The target is the C1q domain-containing protein from Actinacidiphila alni.

Target sequence: MPRIVPVMAQKAPGDLITGALWNANVKALGDFLTGTPAFWGYQSSAQAVANATFASITFDTEIIDTEGGHSTATNTSRYVCQVAGTYSVQASVCWATNTSGFRASRITKNGTTVPTSEQIIAPVSGFATTAFTATDVALAVGDYIELGGYQSSGGSLSTTSNGGFDYTSYLRARWESN

Starting binder sequence: SNENLLKKDYTDEEVADMERDLRKDEKNLAAVKAGTYRDMFGKLATHTDEDIAILQEKYDEKKEELEAIKKARQ

Backbone model:
């Protein structure tokens, strides 16, 4: 069953604090706040991205997925919200070496760009280029987020990773508040 | 990982969203093939045969998925 954000019971002066009341209010809240919903996925294999069109970046590897909101088998670009709230999101597209045009990243919610999340950068000469983005986003259960990648090299350009995955494409999300 | 357990029962609204997204991709792909596609800054963009193949495959995958979802809901 999906986790539920704990809601503390209102009590009156003189009420007895039982073990059951403690568990339902204090323990439940403490357990939730010390282990909030989180996702962290990255890409270990290259993805070809067409010129001048946003593509949703796919993630074949999971470091953290506390709620099971991501699949490595189907719709692998999506993190699907399991616990409603405002999420803090960080992501980056790591582009193969190429000096033509520009690179961009963005966060989308249900296919629509999250305001302020689109970032644009010139390519790095002689090495991979990373396009970082971050945003907060309100998610209801069933809403999904994706990392969008865009490049304008004039032809197909792949994502890449540095053999040890120090430079790779990733998406991170963590429940921050109601 | 989650093997799409939360998306087994698609709503009418979710299907409509997928249909709208597919129509958008179809229009964009047609423009790319015709050489009339404008990027997010309004500038004409050029596409190689490999670019077109990438976009076509993505479109075909979305279309197949949507058709399977619609059939399962009948």
């Amino acid at each position: 069953m999906p986790r539920i954000v704990p809601v503390m019971a209102q009590k009156a002066p003189g009420d007895l604090i039982t073990g059951a009341l403690w568990n339902a209010n204090v323990k439940a809240l403490g357990d939730f706040l010390t282990g909030t919903p989180a996702f962290w996925g990255y890409q270990s294999s290259a993805q070809a991205v067409a010129n001048a069109t946003f593509a949703s970046i796919t993630f074949d590897t999971e470091i953290i997925d506390t709620e099971g909101g991501h699949s490595t088998a189907t719709n692998t670009s999506r993190y699907v919200c399991q616990v409603a709230g405002t999420y803090s999101v960080q992501a980056s597209v790591c582009w193969a070496t190429n000096t033509s045009g520009f690179r961009a990243s963005r966060i989308t919610k249900n296919g629509t760009t999250v305001p302020t999340s689109e970032q644009i950068i010139a390519p790095v000469s002689g090495f991979a280029t990373t396009a970082f983005t971050a945003t907060d986003v309100a998610l209801a259960v069933g809403d999904y987020i994706e990392l969008g990648g865009y490049q304008s090299s004039g032809g197909s350009l792949s994502t890449t990773s540095n053999g040890g995955f120090d430079y790779t494409s990733y998406l991170r999300a963590r429940w921050e508040s109601n | 990982s989650n093997e799409n357990l939360l998306k087994k029962d698609y709503t009418d609204e979710e299907v409509a969203d997928m249909e709208r997204d597919l129509r958008k991709d179809e229009k964009n792909l047609a423009a790319v093939k015709a050489g009339t596609y404008r990027d997010m800054f309004g500038k004409l963009a050029t596409h190689t045969d490999e670019d077109i193949a990438i976009l076509q495959e993505k479109y075909d995958e979305k279309k197949e998925e949507l058709e399977a979802i619609k059939k399962a809901r009948q």

All structures and binding outcomes here are computed predictions that only experiments could confirm.

Problem: What happens when the binder takes E3Q in helix 1 together with D51V in helix 3?

Solution: E3Q/D51V brings a large predicted loss. Binder D51 originally rests against target A50, N51 and G155 and hydrogen-bonds to the backbone of N51 and S156, while binder E3 only grazes target S71. A valine side chain cannot make those bonds, so D51V is the likelier cause, although the variant cannot be placed reliably on the target. The starting design remains the running best.

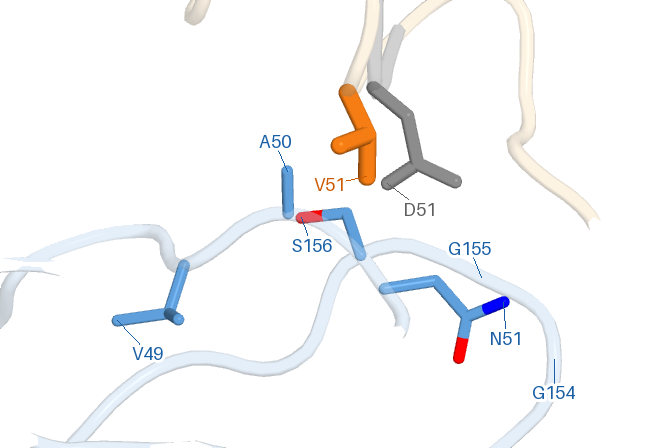
Binder D51V is overlaid on the earlier pose near target A50, N51, G155 and S156, with the old side chain gray, the new one orange and target residues blue. Dashes in these pictures mark polar contacts in a single prediction; a bond that most other predictions lack is treated as absent in the text.

Problem: How does the binder fare with N4Q/I54Y, again in helices 1 and 3?

Solution: Predicted binding is much weaker, and both swaps are dropped. Binder N4 has no lasting target contact, whereas I54 sits against target A48. A bulky tyrosine ring may not fit there, but without a trustworthy pose for the variant this remains an inference.

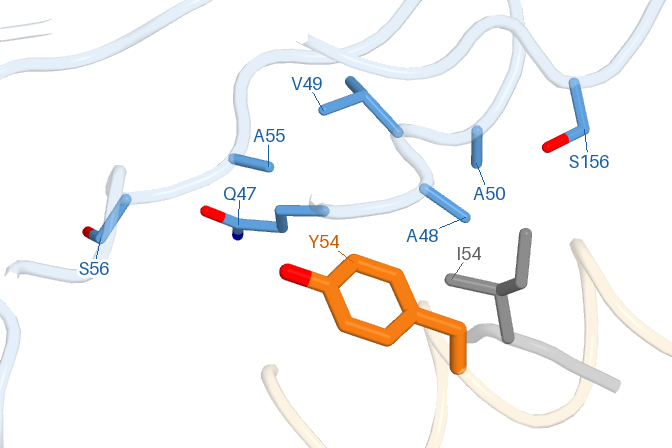
Binder I54Y is shown with target A48, V49, A50 and S156.

Problem: What does the single swap Y37H do in the binder loop between helices 2 and 3?

Solution: It is predicted to be beneficial and becomes the running best. Histidine, like tyrosine, only brushes target A52 and T53, so the local contacts do not explain the gain. Elsewhere, binder D21 gains a salt bridge with target R78, the binder M40 backbone hydrogen-bonds to target Y150, and binder E65 bonds to the backbone of target N75. The smaller ring may let the binder settle differently.

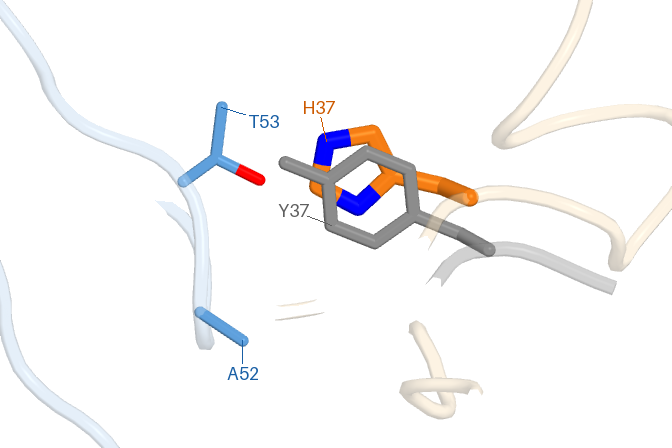
Binder Y37H appears beside target A52 and T53.

Problem: What follows from shortening two neighbouring side chains in binder helix 3 with E50D/D51S?

Solution: The modelled interaction gets weaker, so the pair is not kept. Binder E50 leans on and hydrogen-bonds to target S156, which D50 hardly reaches. Binder S51 retains contact with target A50 and the bond to the N51 backbone, but loses the S156 backbone bond and the packing against N51 and G155. Both shorter side chains seem to loosen the hold on these target loops, even though binder I54 now meets target S156.

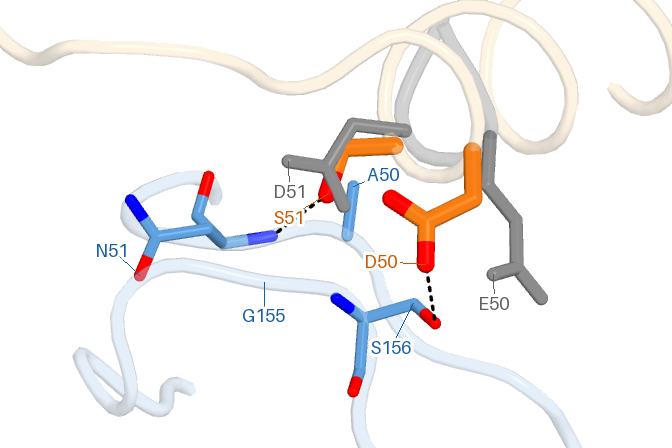
Binder E50D/D51S is shown with target A50, N51, G155 and S156.

Problem: How does D9E/D17S/K58Q/E65Q, spanning an early loop and helices 2 and 3 of the binder, compare with the running best?

Solution: It is superior by the score, and all four swaps carry forward. In helix 2, binder D17 has a salt bridge with target R78; S17 instead hydrogen-bonds to R78 through both backbone and side chain and lies against target Y144. Binder L5 and M18 also gain contact with target T74 and N75, respectively. Binder position 9 stays off the interface, Q58 skims target A48, and Q65 trades the bond to the target N75 backbone for light contact. A closer fit around the small serine is plausible, but no swap is tested alone.

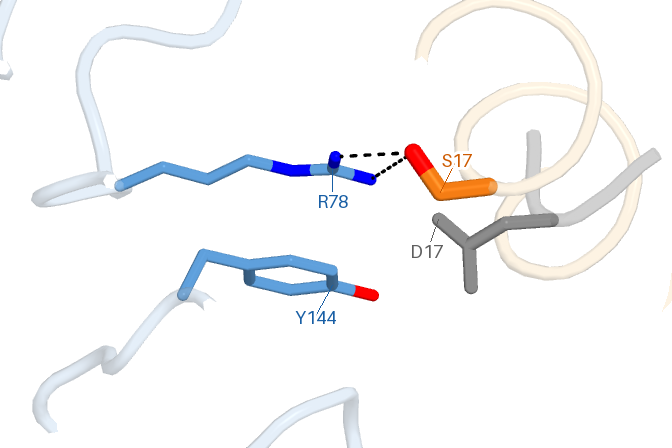
Binder D17S is drawn next to target R78 and Y144.

Problem: What is the effect of L5E/D21E, which places glutamates in binder helices 1 and 2?

Solution: The pair is predicted to be neutral and is left behind. Binder L5 rests on target T74, while E5 hydrogen-bonds to target S71 and meets A73, perhaps an even trade. At binder position 21, either acid forms a salt bridge with target R78 and sits near the similarly charged target E146, so both attraction and repulsion persist.

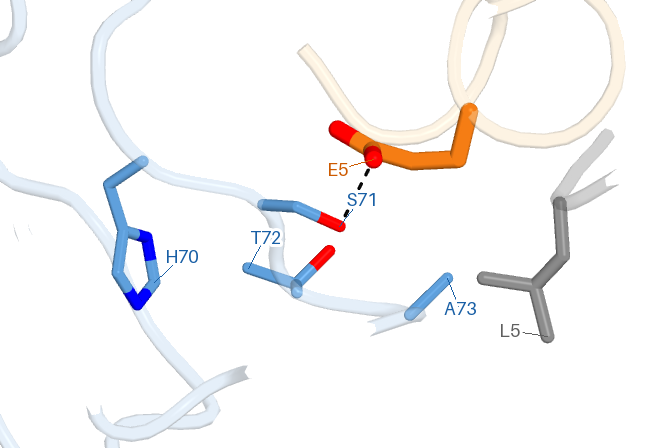
Binder L5E is shown near target S71, T72 and A73, with the old binder overlaid on the new pose.

Problem: What if the same helix 1 position stays hydrophobic, with binder L5I?

Solution: Predicted binding is about the same, and the running best keeps leucine. Isoleucine, which branches closer to the backbone, makes only glancing contact with target T74. The firmer leucine contact therefore seems to contribute little.

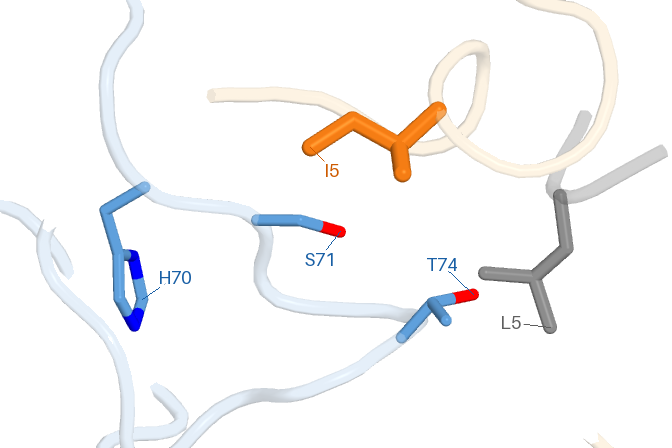
Binder L5I is shown near target H70, S71 and T74, with the old binder superimposed on the new pose.

Problem: What comes of S17M/M40L/F41V/T48F, which alters binder helix 2 and the loop after it?

Solution: The modelled interaction gets far weaker, and the set is discarded. Binder M17 lies against target N110, giving up serine's contacts with target R78 and Y144. Binder L40 still meets target F54, F102 and Y150 but, unlike the longer methionine, misses E118 and I120. Binder V41 loses phenylalanine's aromatic contact with target F102, while binder position 48 stays peripheral. Lost hydrogen bonds and thinner hydrophobic packing could both contribute.

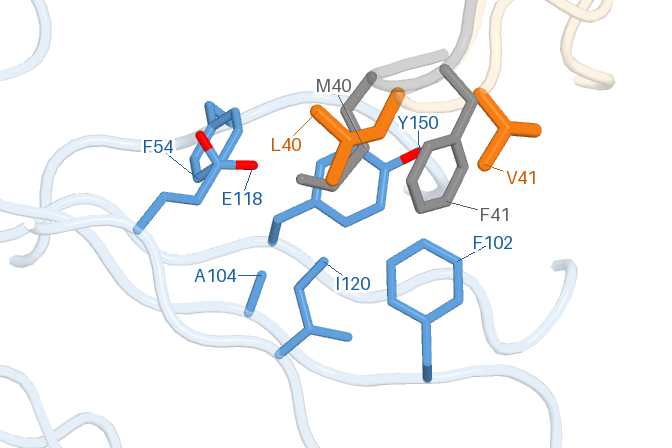
Binder M40L/F41V is shown among target F54, F102, E118, I120 and Y150.

Problem: How does the binder respond to I54V/E61K, both in helix 3?

Solution: The round yields a predicted gain and a new running best. Binder V54 nestles against target A48 and V49, where isoleucine meets only A48, suggesting that a compact hydrophobic group suits this loop. Binder position 61 has no persistent contact before or after, though its charge reversal could act at a distance. The gain comes despite binder L5 leaving target T74 and binder E50 losing its hydrogen bond to target S156.

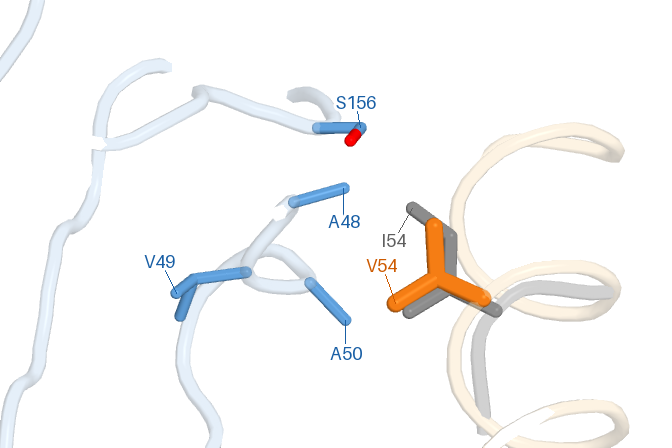
Binder I54V appears with target A48, V49, A50 and S156.

Problem: What does S1R/H47S/D51Q/Q58Y do across the binder's N-terminus, long loop and helix 3?

Solution: It is predicted to be strongly deleterious and is not adopted. In the running best, the binder S1 backbone hydrogen-bonds to target E62, binder H47 and D51 both bond to the target N51 backbone, and D51 also bonds to that of target S156. Binder Q58 merely grazes target A55. The variant has no dependable pose, so disruption around target N51 is a reasonable but unproven explanation.

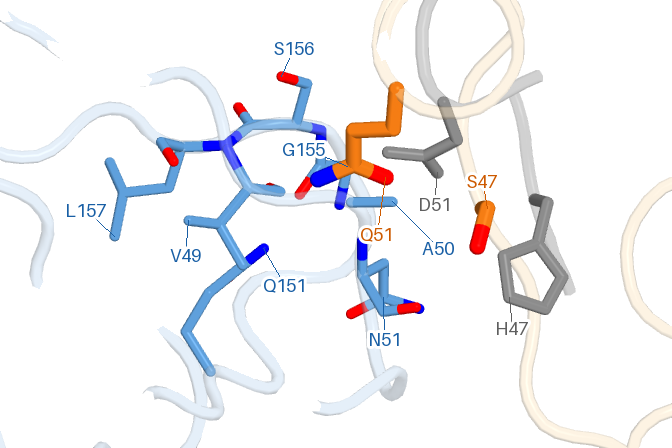
Binder H47S/D51Q is overlaid on the earlier pose near target A50, N51, G155 and S156.

Problem: What happens with E3S/H37Y/V54T/Q65E, which puts small hydroxyl side chains in binder helices 1 and 3 and restores two starting residues?

Solution: This variant is inferior by the score, so the running best stands. By now binder H37 hydrogen-bonds to target T53 and the A52 backbone, whereas tyrosine only brushes them. Binder T54 exchanges packing against target V49 for a hydrogen bond to target S156. Binder E65 loses glutamine's bond to the target A73 backbone, and binder position 3 remains marginal. Other contacts also go, including binder S17 against target Y144. The result fits a preference for binder H37 and V54 without isolating either.

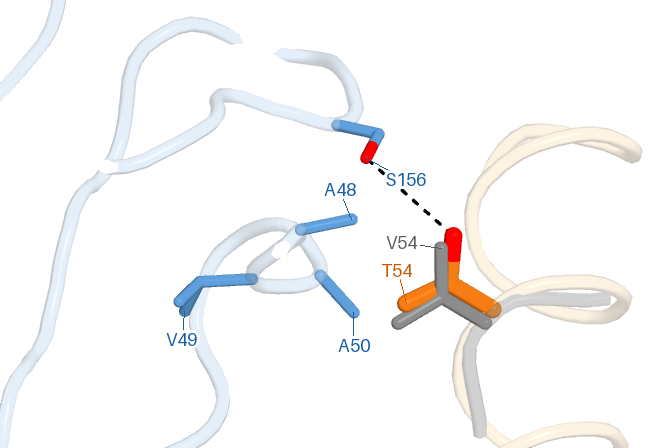
Binder V54T is drawn with target A48, V49, A50 and S156.

Problem: How does N4D/L5I in binder helix 1 affect the design?

Solution: There is no clear predicted gain or loss, and neither swap is retained. Binder N4 and L5 have no stable target contact in the running best; D4 now skims target A73 and I5 rests on target T74. Extra contact at this edge apparently adds little.

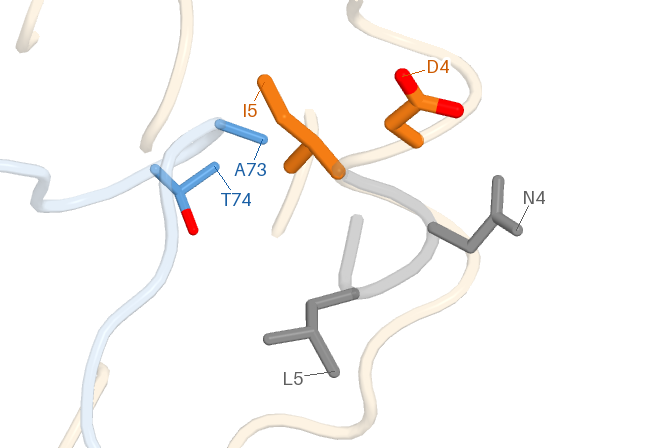
Binder N4D/L5I is shown by target A73 and T74, with the old binder overlaid on the new pose.

Problem: What about N4D/T11S, which pairs that helix 1 aspartate with a swap in the binder's next loop?

Solution: The modelled interaction is essentially unchanged, and the running best stays. Binder D4 sits against target A73, while position 11 of the binder remains out of contact. Binder L5 and Y10 gain packing against target T74, but binder K24 loses its hydrogen bond to the target G111 backbone. These changes may cancel, or each may matter little.

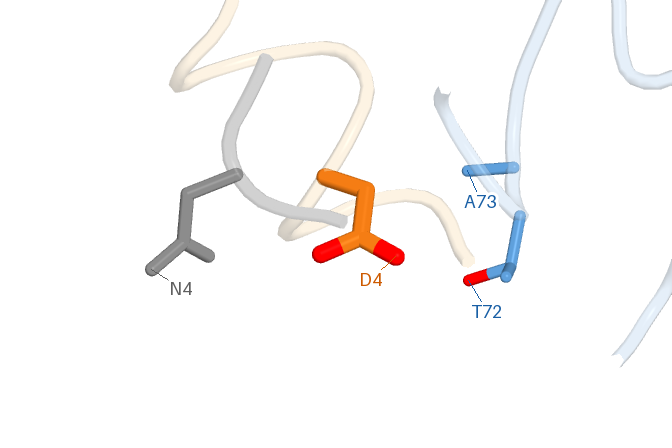
Binder N4D appears beside target T72 and A73.

Problem: What results from adding charges to binder helices 2 and 3 with S17R/Q58E?

Solution: A large predicted loss results, and the pair is dropped. Binder R17 forms a salt bridge with target D143, bonds to the G142 backbone and touches N110, but abandons target R78 and Y144. Binder M18 also leaves target N75, while binder position 58 makes only faint contacts either way. A long, positive side chain probably fits poorly beside target R78. Methionine at this position loses the same partners, which suggests that size matters as well as charge.

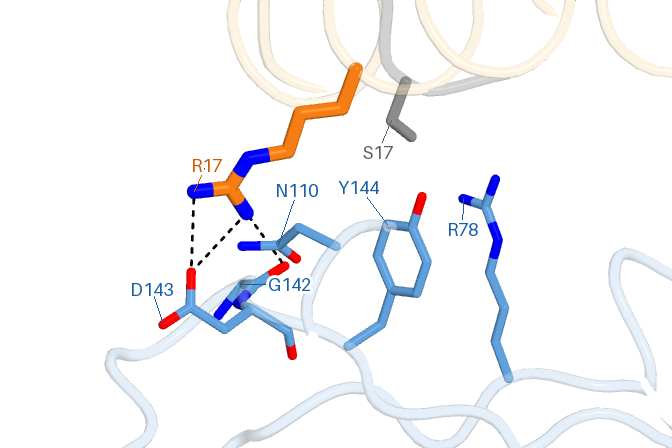
Binder S17R is shown among target R78, N110, G142, D143 and Y144.

Problem: What does Q65E in binder helix 3 do by itself?

Solution: It is predicted to be neutral, and glutamine stays. Both side chains lie against target T74, but glutamate, lacking an amide donor, makes no bond to the target A73 backbone. The binder S17 backbone bond to target R78 also disappears. Neither bond seems essential, and Q65E alone is unlikely to explain the earlier loss with E3S/H37Y/V54T/Q65E.

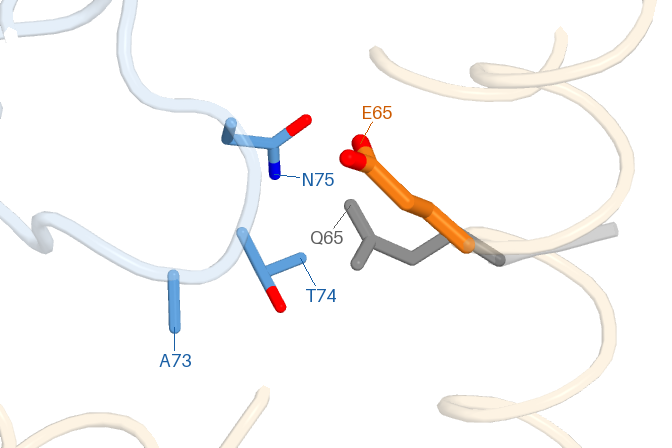
Binder Q65E is drawn with target A73, T74 and N75.

Problem: How does S1M/L6W/F41H/Q58E fare, spread over the binder's N-terminus, helix 1, long loop and helix 3?

Solution: Predicted binding is weaker, so none of these swaps carries forward. Binder M1 loses serine's backbone bond to target E62, binder position 6 stays off the target, and E58 makes only light contact. Binder H41 still meets target F102, though a more polar ring may suit that hydrophobic partner less well. The binder S17 backbone bond to target R78 goes too, a change the previous round tolerates. The contacts single out no cause.

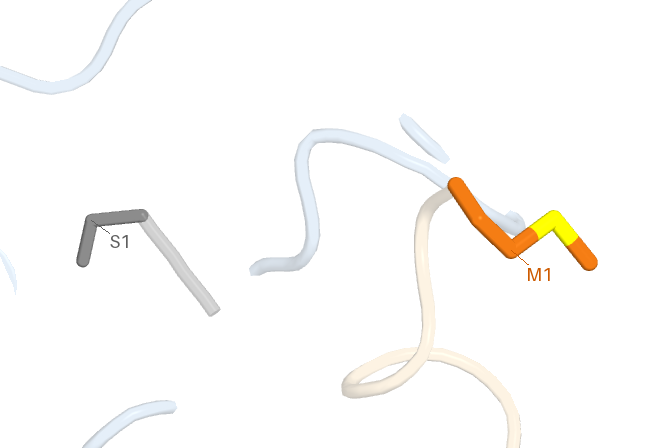
Binder S1M is shown with the old binder overlaid on the new pose and no target residue near enough to draw.

Problem: What is the outcome of L5I/E57A, in binder helices 1 and 3?

Solution: The variant is about level with the running best by the score and does not replace it. Binder I5 only grazes target A73 and T74, where leucine has no regular contact, and binder position 57 engages the target with neither side chain. Both positions appear tolerant.

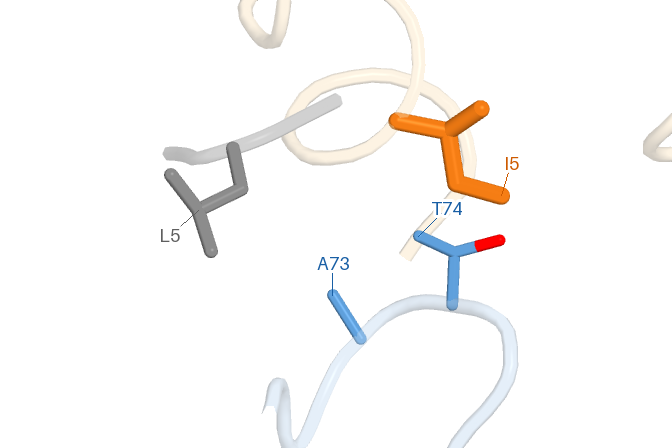
Binder L5I is shown near target A73 and T74, with the old binder superimposed on the new pose.

The best design overall carries D9E/D17S/Y37H/I54V/K58Q/E61K/E65Q. Its predicted binding is much stronger than that of the starting design, and its interface is modelled with confidence.

Final binder sequence: SNENLLKKEYTDEEVASMERDLRKDEKNLAAVKAGTHRDMFGKLATHTDEDIAVLQEQYDKKKEQLEAIKKARQ

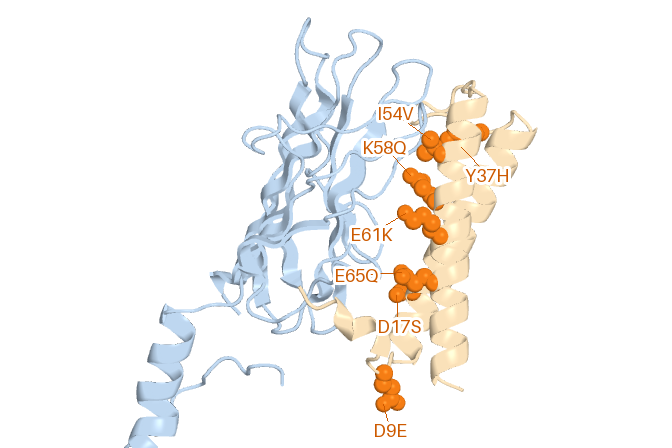
The whole final complex shows the target in pale blue and the binder in pale orange, with side chains that differ from the start as orange spheres.

The predictions favor a binder that holds the target loops around N51 and S156 with hydrogen bonds to their backbone. Binder D51 bridges the two, supported by T46, H47 and E50, and every variant replacing it is inferior, though always alongside other swaps. Nearby, they favor a compact hydrophobic residue such as valine at binder position 54, against target A48 and V49, and histidine at binder position 37, beside target A52 and T53. Y37H is the only predicted gain traced to a single swap.

The target's aromatic patch at F102 and Y150 appears to suit a flexible methionine at binder position 40 and a nonpolar ring at 41. Around target R78 and Y144, the predictions favor a small hydrogen-bonding residue such as serine at binder position 17, with either acid at 21. They argue, from combined swaps, against long side chains at binder position 17, a bulky ring at 54, and smaller or more polar residues at 41. Adjusting the contacts of binder positions 4, 5 and 65 with target A73 and T74 offers little expected benefit.